# Side-chain requirements at a nanobody interface with a DUF732 protein

## The starting design

The starting design is a nanobody (VHH) of 122 residues, modelled against a largely helical site on a DUF732 domain-containing protein from Mycobacteroides abscessus. All structures and binding effects described here are computed rather than measured, and they may be mistaken. Residues are numbered sequentially along each chain, not by an antibody scheme.

The target sequence, which may represent one domain of the protein, is: MIRSITAAVVLALAFSPKAFADALDDQFVEHLRSVGIKVADSHMLVGNTAKTVCQMSQMGYGRAILVGAVQQDYPEYSDQTAGRFVSVAINNYCPS

The starting nanobody sequence is: DVQLVESGGGSVQAGGSLRLSCAASGRIPSSTILAWFRQAPGKEREFVVAILRSNGIQSYADSVKGRFTISVDNAKDTVYLQMNSLKPEDTAVYYCAAVQPNSRKGYLSYYWGLGTQVTVSS

The predicted pose of the binder on its target:
């Protein structure tokens, strides 16, 4: 009786700065979905909103402003949903 | 490009009041965040207050809540800071700021005024 052994082919992919940035946005969207946030926009545009949130947070803007800024891009988000978005964005895009 | 010109700074005794104005010129989209920052001698610039122009949501630093009020006259493209119950620790250069999110590109555009001095004597 011959058992078929499937050789795992490991493809070494060349990473570009764009491919790395795309992976970060995909990871961010995965985190949003894990906390119950619907994501219907492109991963790049959702990530771009999150990057602006991080930049404002680093400048000391209060949470109410950050929530409002998210809702400018995604007006369907409730205050609670936009608040979760803010928290995930800071965690994923702010360096510290 | 946006140009910002502050006015209304000066010297006042502790417990006094001042009203700062910031006239904005140029293109001011409804998505603009208008803010006041301040910098005391030897300290880093710190956030004071902001207002989201599109819906009027405001956020204040804890140190100024209940004493300072931001407002906007959209017809004049002017932002105001009413400062009441002033304390010596409010002494700083106050900067008006306009922040425009470029959400499609993932960065902020910042425009700063030259600042106006506020001095509060005990």
């Amino acid at each position: 009786m011959i058992r078929s052994i499937t050789a795992a082919v490991v493809l070494a992919l060349a990473f570009s700065p764009k491919a790395f940035a795309d992976a970060l946005d995909d990871q961010f969207v995965e985190h949003l979905r894990s906390v119950g946030i619907k994501v219907a926009d492109s991963h790049m545009l959702v990530g771009n909103t999150a990057k602006t949130v991080c930049q404002m947070s680093q400048m000391g803007y209060g949470r109410a402003i950050l929530v409002g800024a998210v809702q400018q891009d995604y007006p369907e988000y409730s205050d609670q949903t936009a608040g979760r978005f803010v928290s995930v964005a800071i965690n994923n895009y702010c360096p510290s | 490009d946006v140009q910002l010109v502050e006015s209304g700074g000066g010297s006042v005794q502790a417990g006094g009041s001042l009203r700062l104005s910031c006239a904005a010129s140029g293109r001011i989209p409804s998505s603009t965040i208008l803010a006041w920052f301040r910098q005391a001698p030897g300290k880093e610039r710190e956030f004071v207050v902001a207002i989201l122009r599109s819906n009027g949501i405001q956020s204040y630093a804890d140190s100024v809540k209940g004493r300072f009020t931001i407002s906007v006259d959209n017809a004049k493209d002017t932002v105001y800071l009413q400062m009441n119950s002033l304390k010596p620790e409010d002494t700083a250069v106050y900067y008006c700021a306009a922040v425009q999110p470029n959400s499609r590109k993932g960065y902020l555009s910042y425009y700063w005024g030259l600042g106006t001095q506020v001095t509060v004597s005990s």

Binder residues I33, A35, F37, F47, A50 and V99 gather around the target's loop residue Y61. CDR2 lies along the target helix bearing A64, G68 and Q72, while CDR3 follows the helical stretch from L45 to M59 and reaches across to D73. Each design below is compared with the baseline, meaning the best design obtained up to that point.

## The Y61 loop and the middle of CDR3

The interaction made by the I33F, S59I and Y107F variant is predicted to be far weaker than that of the baseline. In the starting binder, I33 of CDR1 rests against target Y61 and I65, S59 of CDR2 meets G62, and Y107 of CDR3 only grazes T52 and Q55. The variant cannot be placed on the target with confidence, so its contacts are unknown. Crowding at position 33 or 59 is plausible, but no single mutation can be blamed.

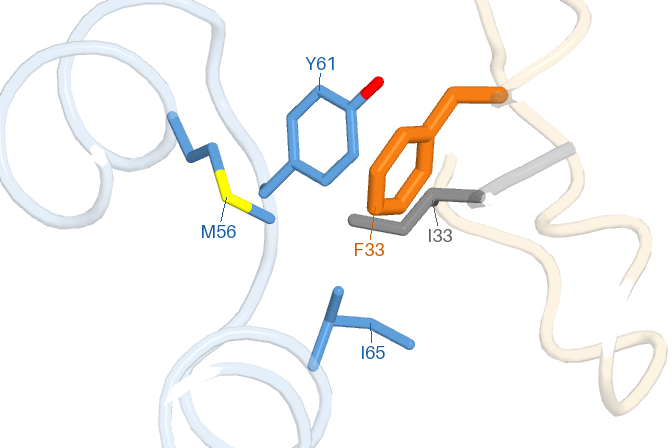
The I33F mutation beside target M56, Y61 and I65, with the old side chain in gray, the new one in orange and target residues in blue. These views use one predicted model apiece and draw its polar contacts as dashes; the description keeps to bonds found in a majority of the models.

If S103L is engineered into CDR3, the target is expected to find the binder a tighter partner. The serine hydrogen bonds to target D73, whereas the leucine nestles against T49, T52, A69 and V70 and forms a main-chain hydrogen bond with T49. These methyl-rich residues probably offer a nonpolar pocket that serine is too small and polar to fill. Binder R104 now engages D73 and S59 bonds to the G62 backbone, although A35 and V99 ease away from Y61 and G106 loses its bond to Q55. This design becomes the baseline.

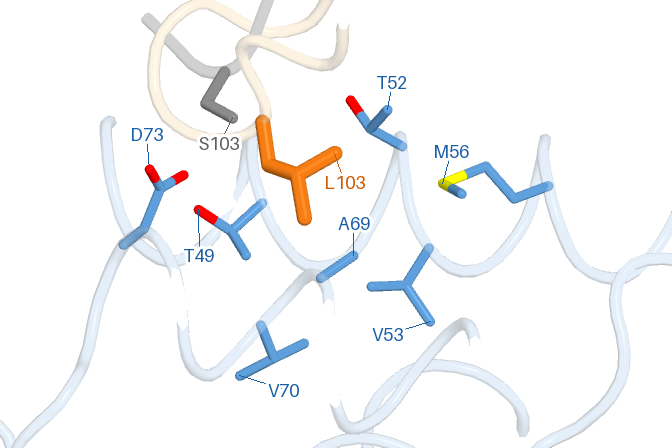
The S103L mutation among target T49, T52, A69, V70 and D73.

For S30Y, L103I and R104K together, the predicted consequence for complex formation is a large loss. Tyrosine at position 30 of CDR1 finds no lasting contact. Isoleucine at 103 touches target T49 and D73 and bonds to N48, but gives up T52, A69, V70 and the main-chain bond to T49. In the baseline, R104 forms a salt bridge with target D41, lies against L45, D73 and Y74, and bonds through backbone to N48 and D73. Lysine retains only the N48 bond, despite its equal charge. Either CDR3 mutation could account for the loss.

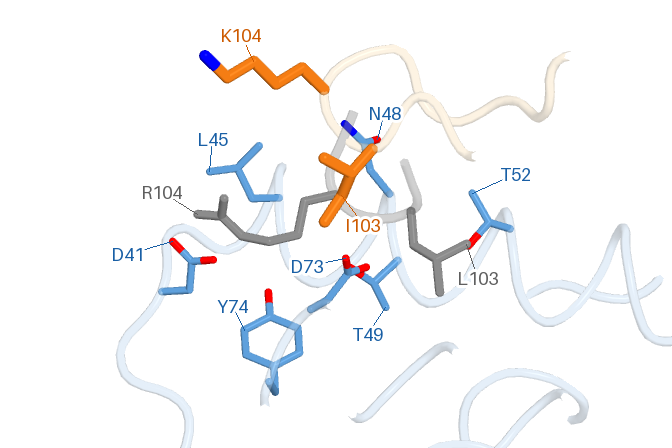
The L103I and R104K mutations near target D41, L45, N48, T49, T52, D73 and Y74.

## CDR2 and the contacts along CDR3

The I57A variant is predicted to gain strength over the baseline, and the mutation is carried forward. Both isoleucine and alanine at this CDR2 position touch target A64, and the only other change is that binder F37 loses contact with Y61. The contacts therefore do not explain the gain, though a smaller side chain may let CDR2 settle more comfortably against the helix.

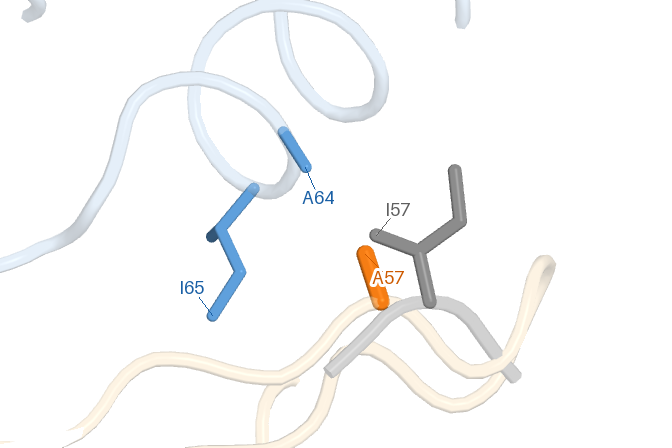
The I57A mutation beside target A64 and I65.

With R53L in CDR2, the target is expected to find the binder an essentially unchanged partner. Neither arginine nor leucine makes a steady contact, which probably explains why removing the charge matters so little. The baseline keeps R53.

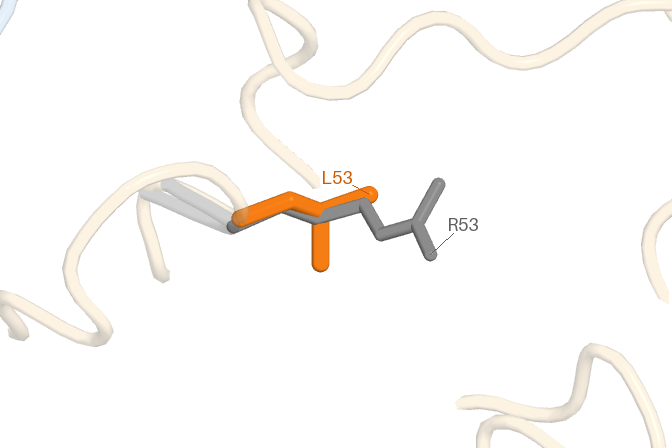
The R53L mutation, with no target residue close enough to be drawn.

The computed consequence of combining N55D, Y107L and L108A is a large loss of binding. Binder position 55 in CDR2 merely brushes target G68 before and after, as position 107 does T52. The clearest change is at 108 in CDR3, where leucine covers T52 and M56 but alanine here holds no steady contact. Binder L103 gains a backbone bond to T52, while S31 loses its backbone bond to Q72 and R104 leaves Y74. Lost packing, the new negative charge and the missing aromatic ring are all possible causes.

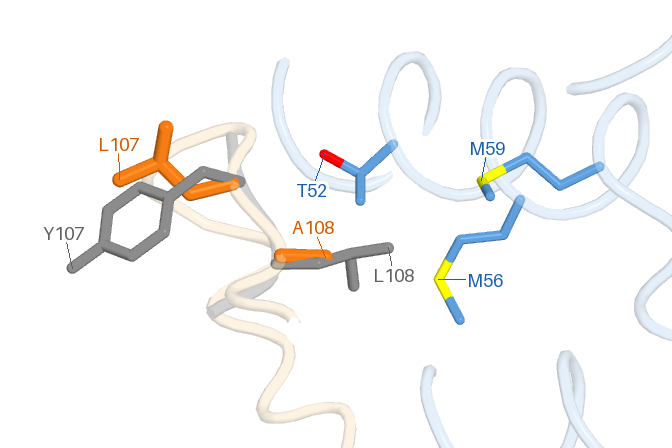
The L108A and Y107L mutations near target T52, M56 and M59.

The interaction made by the R104Y variant is predicted to lose strength against the baseline. Tyrosine preserves the backbone bonds to target N48 and D73, but not the D41 salt bridge or the packing on L45, D73 and Y74. New backbone bonds from binder L103 and Y107 to T52, and from G106 to Q55, do not compensate. Since lysine also lacked these side-chain contacts, the site appears to suit arginine's combination of reach, charge and a flat guanidinium group.

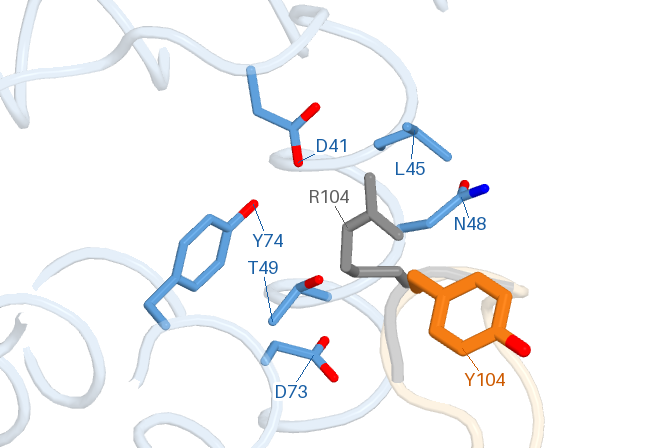
The R104Y mutation among target D41, L45, N48, D73 and Y74.

## The surface around M56 and Y61, and its margins

If A57V, V99I and L108F are introduced together, the target is expected to find the binder a much looser partner. Each larger side chain touches more of the target: V57 adds I65, I99 presses on Y61 where valine only skimmed it, and F108 adds Q55. Binder F37 and A50 also pick up Y61 and I65, respectively. However, the hydrogen bonds from binder S31 to Q72 and from Y110 to Y61 disappear. The added bulk may displace the binder, a reminder that more contact need not mean a better fit.

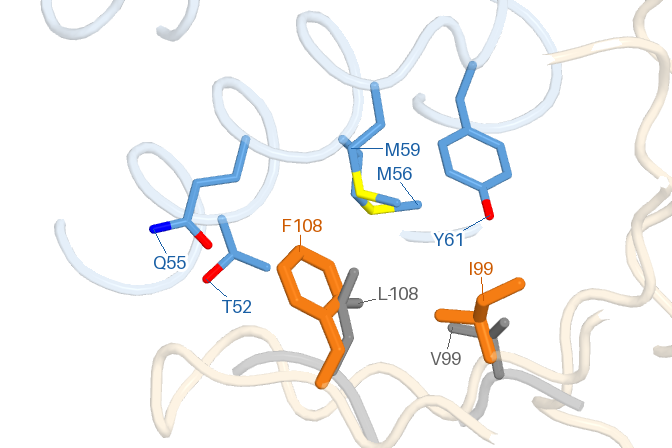
The L108F and V99I mutations near target T52, Q55, M56, M59 and Y61.

For S30P in CDR1, the modelled effect on complex formation is negligible. Serine and proline alike sit at the fringe of target Q72, so the more rigid residue seems to disturb nothing important. It is not retained.

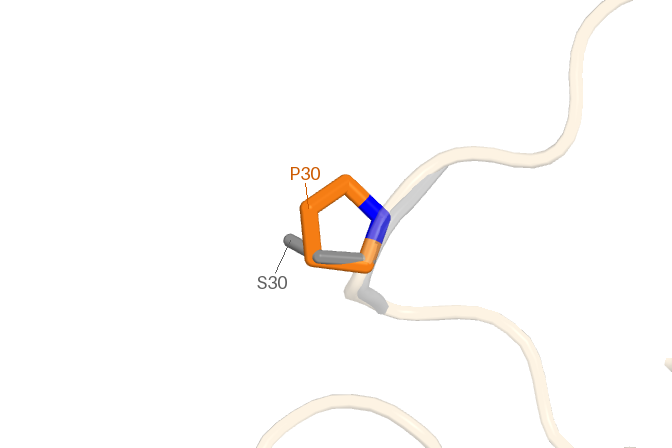
The S30P mutation, with no target residue near enough to be shown.

The V99Y variant is predicted to bind far more weakly than the baseline. Valine at the base of CDR3 lies just within reach of target Y61, whereas tyrosine packs against M56. That new contact does not itself explain the loss, but the ring may be too large for the space beside Y61. Such a reading also fits the earlier design containing V99I.

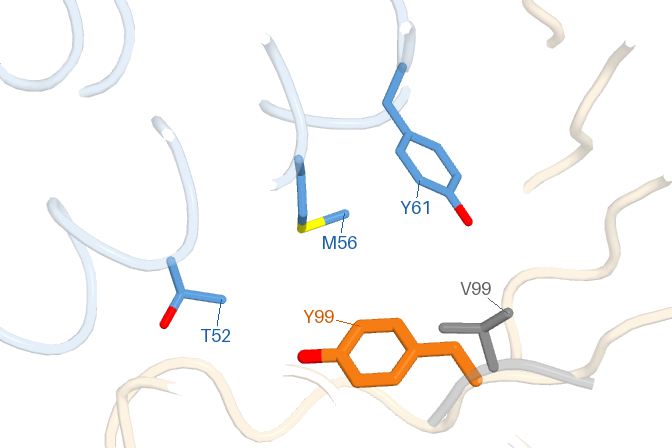
The V99Y mutation near target T52, M56 and Y61.

If Q58T is built into CDR2, the target is expected to hold the binder about as tightly as before. Glutamine grazes target I65, and threonine grazes A64 and I65. Neither appears to contribute much, and the baseline stands.

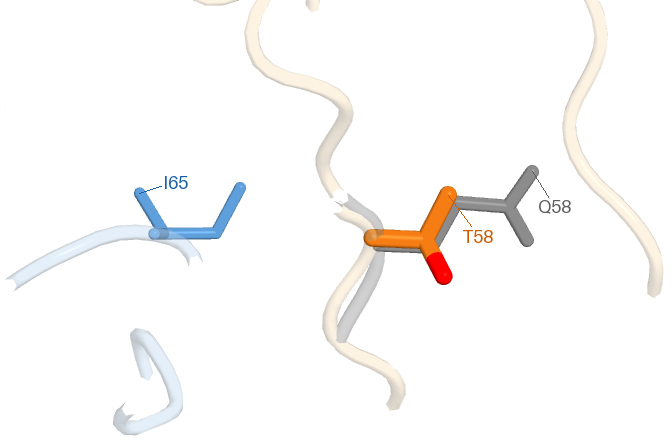
The Q58T mutation beside target I65.

## The CDR loops against the target helices

The predicted consequence of L103I, K105Y and L108I, all in CDR3, is a large loss. Isoleucine at 103 keeps target T49, T52 and A69 but loses V70 and the main-chain bond to T49. Y105 reaches L45, where lysine only brushed N48, and I108 preserves the contacts with T52 and M56. Binder R104 also loses Y74. Both designs containing L103I thus forfeit the same V70 and T49 interactions, suggesting that branching next to the backbone fits poorly, although neither isolates the mutation.

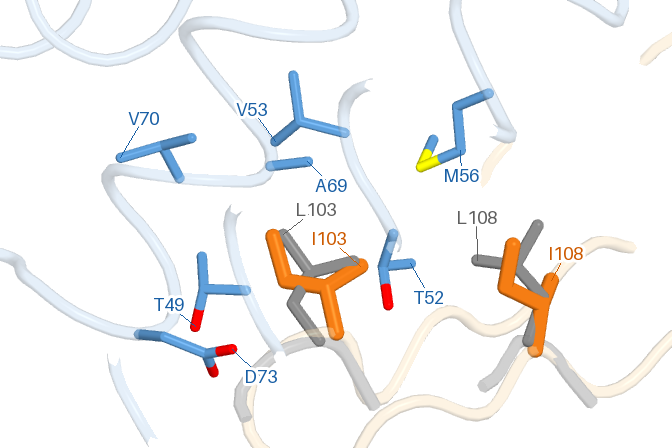
The L103I and L108I mutations among target T49, T52, M56, A69 and V70.

The interaction made by the L52Y, S54V and P101D variant is computed to fall far below the baseline in strength. In CDR2, tyrosine at 52 meets target G68 as leucine did, but valine at 54 has no hydroxyl to maintain the hydrogen bond to Q72. In CDR3, D101 moves onto Q72, placing a negative charge just one residue from the target's D73. Binder S31 loses its Q72 bond and L103 slips from V70, although L103 and Y107 gain backbone bonds to T52. Disruption around Q72 is a reasonable explanation, but it cannot be assigned to one mutation.

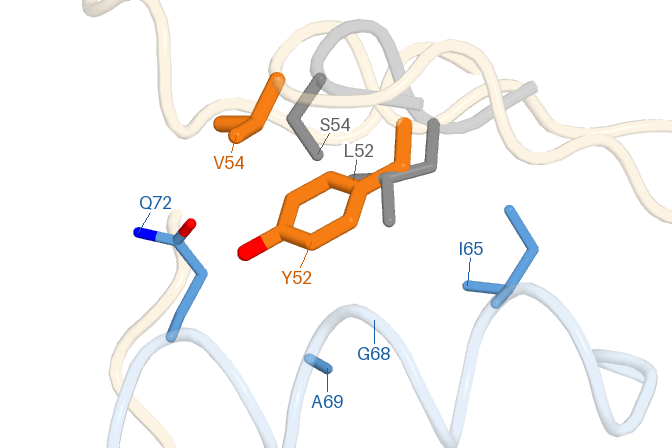
The L52Y and S54V mutations near target I65, G68, A69 and Q72.

If I28L, L108A and Y110H are engineered into the binder, the target is predicted to find it a tighter partner, and all three enter the baseline. Position 28 in CDR1 has no steady contact with either side chain. A108 gives up target T52 but keeps M56, while H110 in CDR3 reproduces tyrosine's packing on M59 and hydrogen bond to Y61. Binder F37 regains Y61, A50 meets I65, and G106 forms a backbone bond to T52. Smaller CDR3 side chains may permit closer seating. L108A also appeared in a much poorer design, however, so its effect may depend on its companions, and the credit belongs to the set.

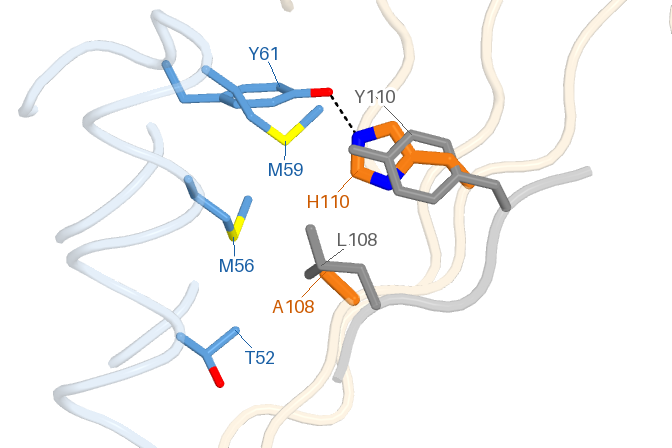
The L108A and Y110H mutations near target T52, M56, M59 and Y61.

On this new background, S30P again makes no appreciable difference to predicted complex formation. Both residues remain at the edge of target Q72, consistent with a peripheral position, and serine stays.

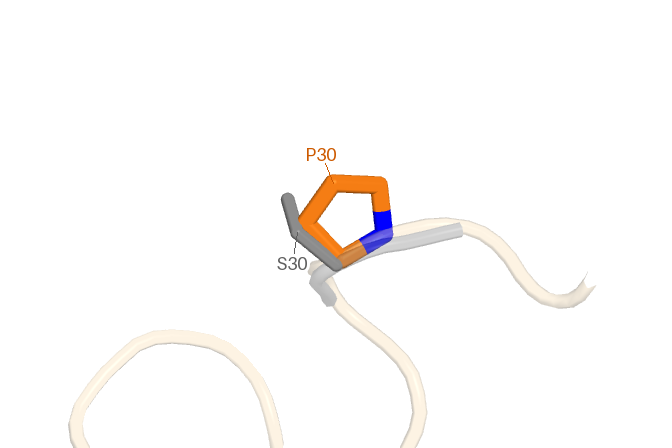
The S30P mutation on the updated binder, with no target residue within drawing range.

The H110K variant is predicted to lose strength against the baseline and is not carried forward. Lysine still lies against target M59, but the hydrogen bond to Y61 is gone and binder A108 loses M56. Histidine and tyrosine both present a polar group on a rigid ring, which may position that bond better than a flexible chain can.

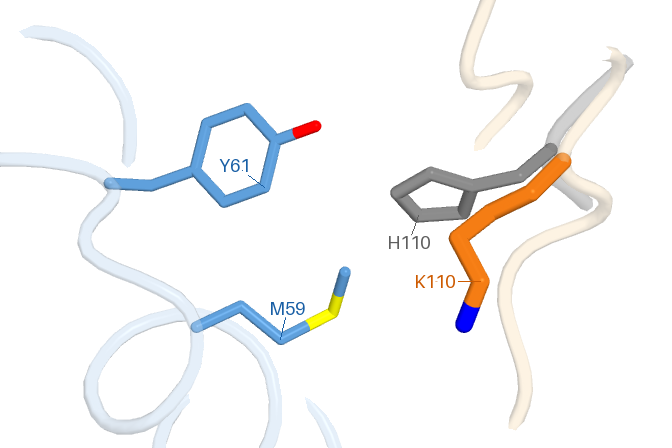
The H110K mutation beside target M59 and Y61.

## What the target asks of a binder

The best design overall carries I28L, I57A, S103L, L108A and Y110H. It is predicted to bind far better than the starting nanobody, with a confidently modelled interface.

Its sequence is: DVQLVESGGGSVQAGGSLRLSCAASGRLPSSTILAWFRQAPGKEREFVVAILRSNGAQSYADSVKGRFTISVDNAKDTVYLQMNSLKPEDTAVYYCAAVQPNLRKGYASHYWGLGTQVTVSS

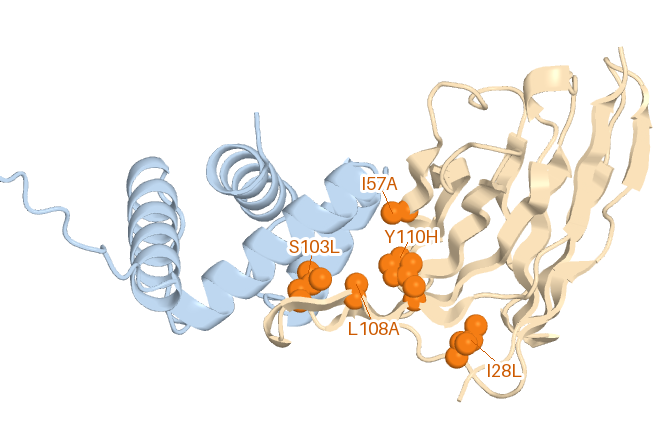
The final complex, with the target in pale blue, the binder in pale orange and side chains that differ from the start as orange spheres.

The predictions favor leucine at binder position 103, filling the space between target T49, T52, A69 and V70, and arginine at 104, pairing with D41 while lying against L45 and Y74. Position 110 suits a ring that can rest on M59 and hydrogen bond to Y61. Alanine is preferred to isoleucine at 57, opposite A64, and can serve at 108 against M56, at least alongside L28 and H110. The best design also keeps the nonpolar cradle of I33, A35, F37, F47 and A50 around Y61, together with the bonds from S31 and S54 to Q72 and from S59 to G62. Positions 30, 53 and 58 tolerate proline, leucine and threonine, respectively, without evident benefit.

The predictions argue against tyrosine at 99 or 104 and lysine at 110. Less certainly, because the evidence comes from combined mutations, they discourage isoleucine at 103, lysine at 104, loss of the hydroxyl at 54 and extra bulk around M56 and Y61.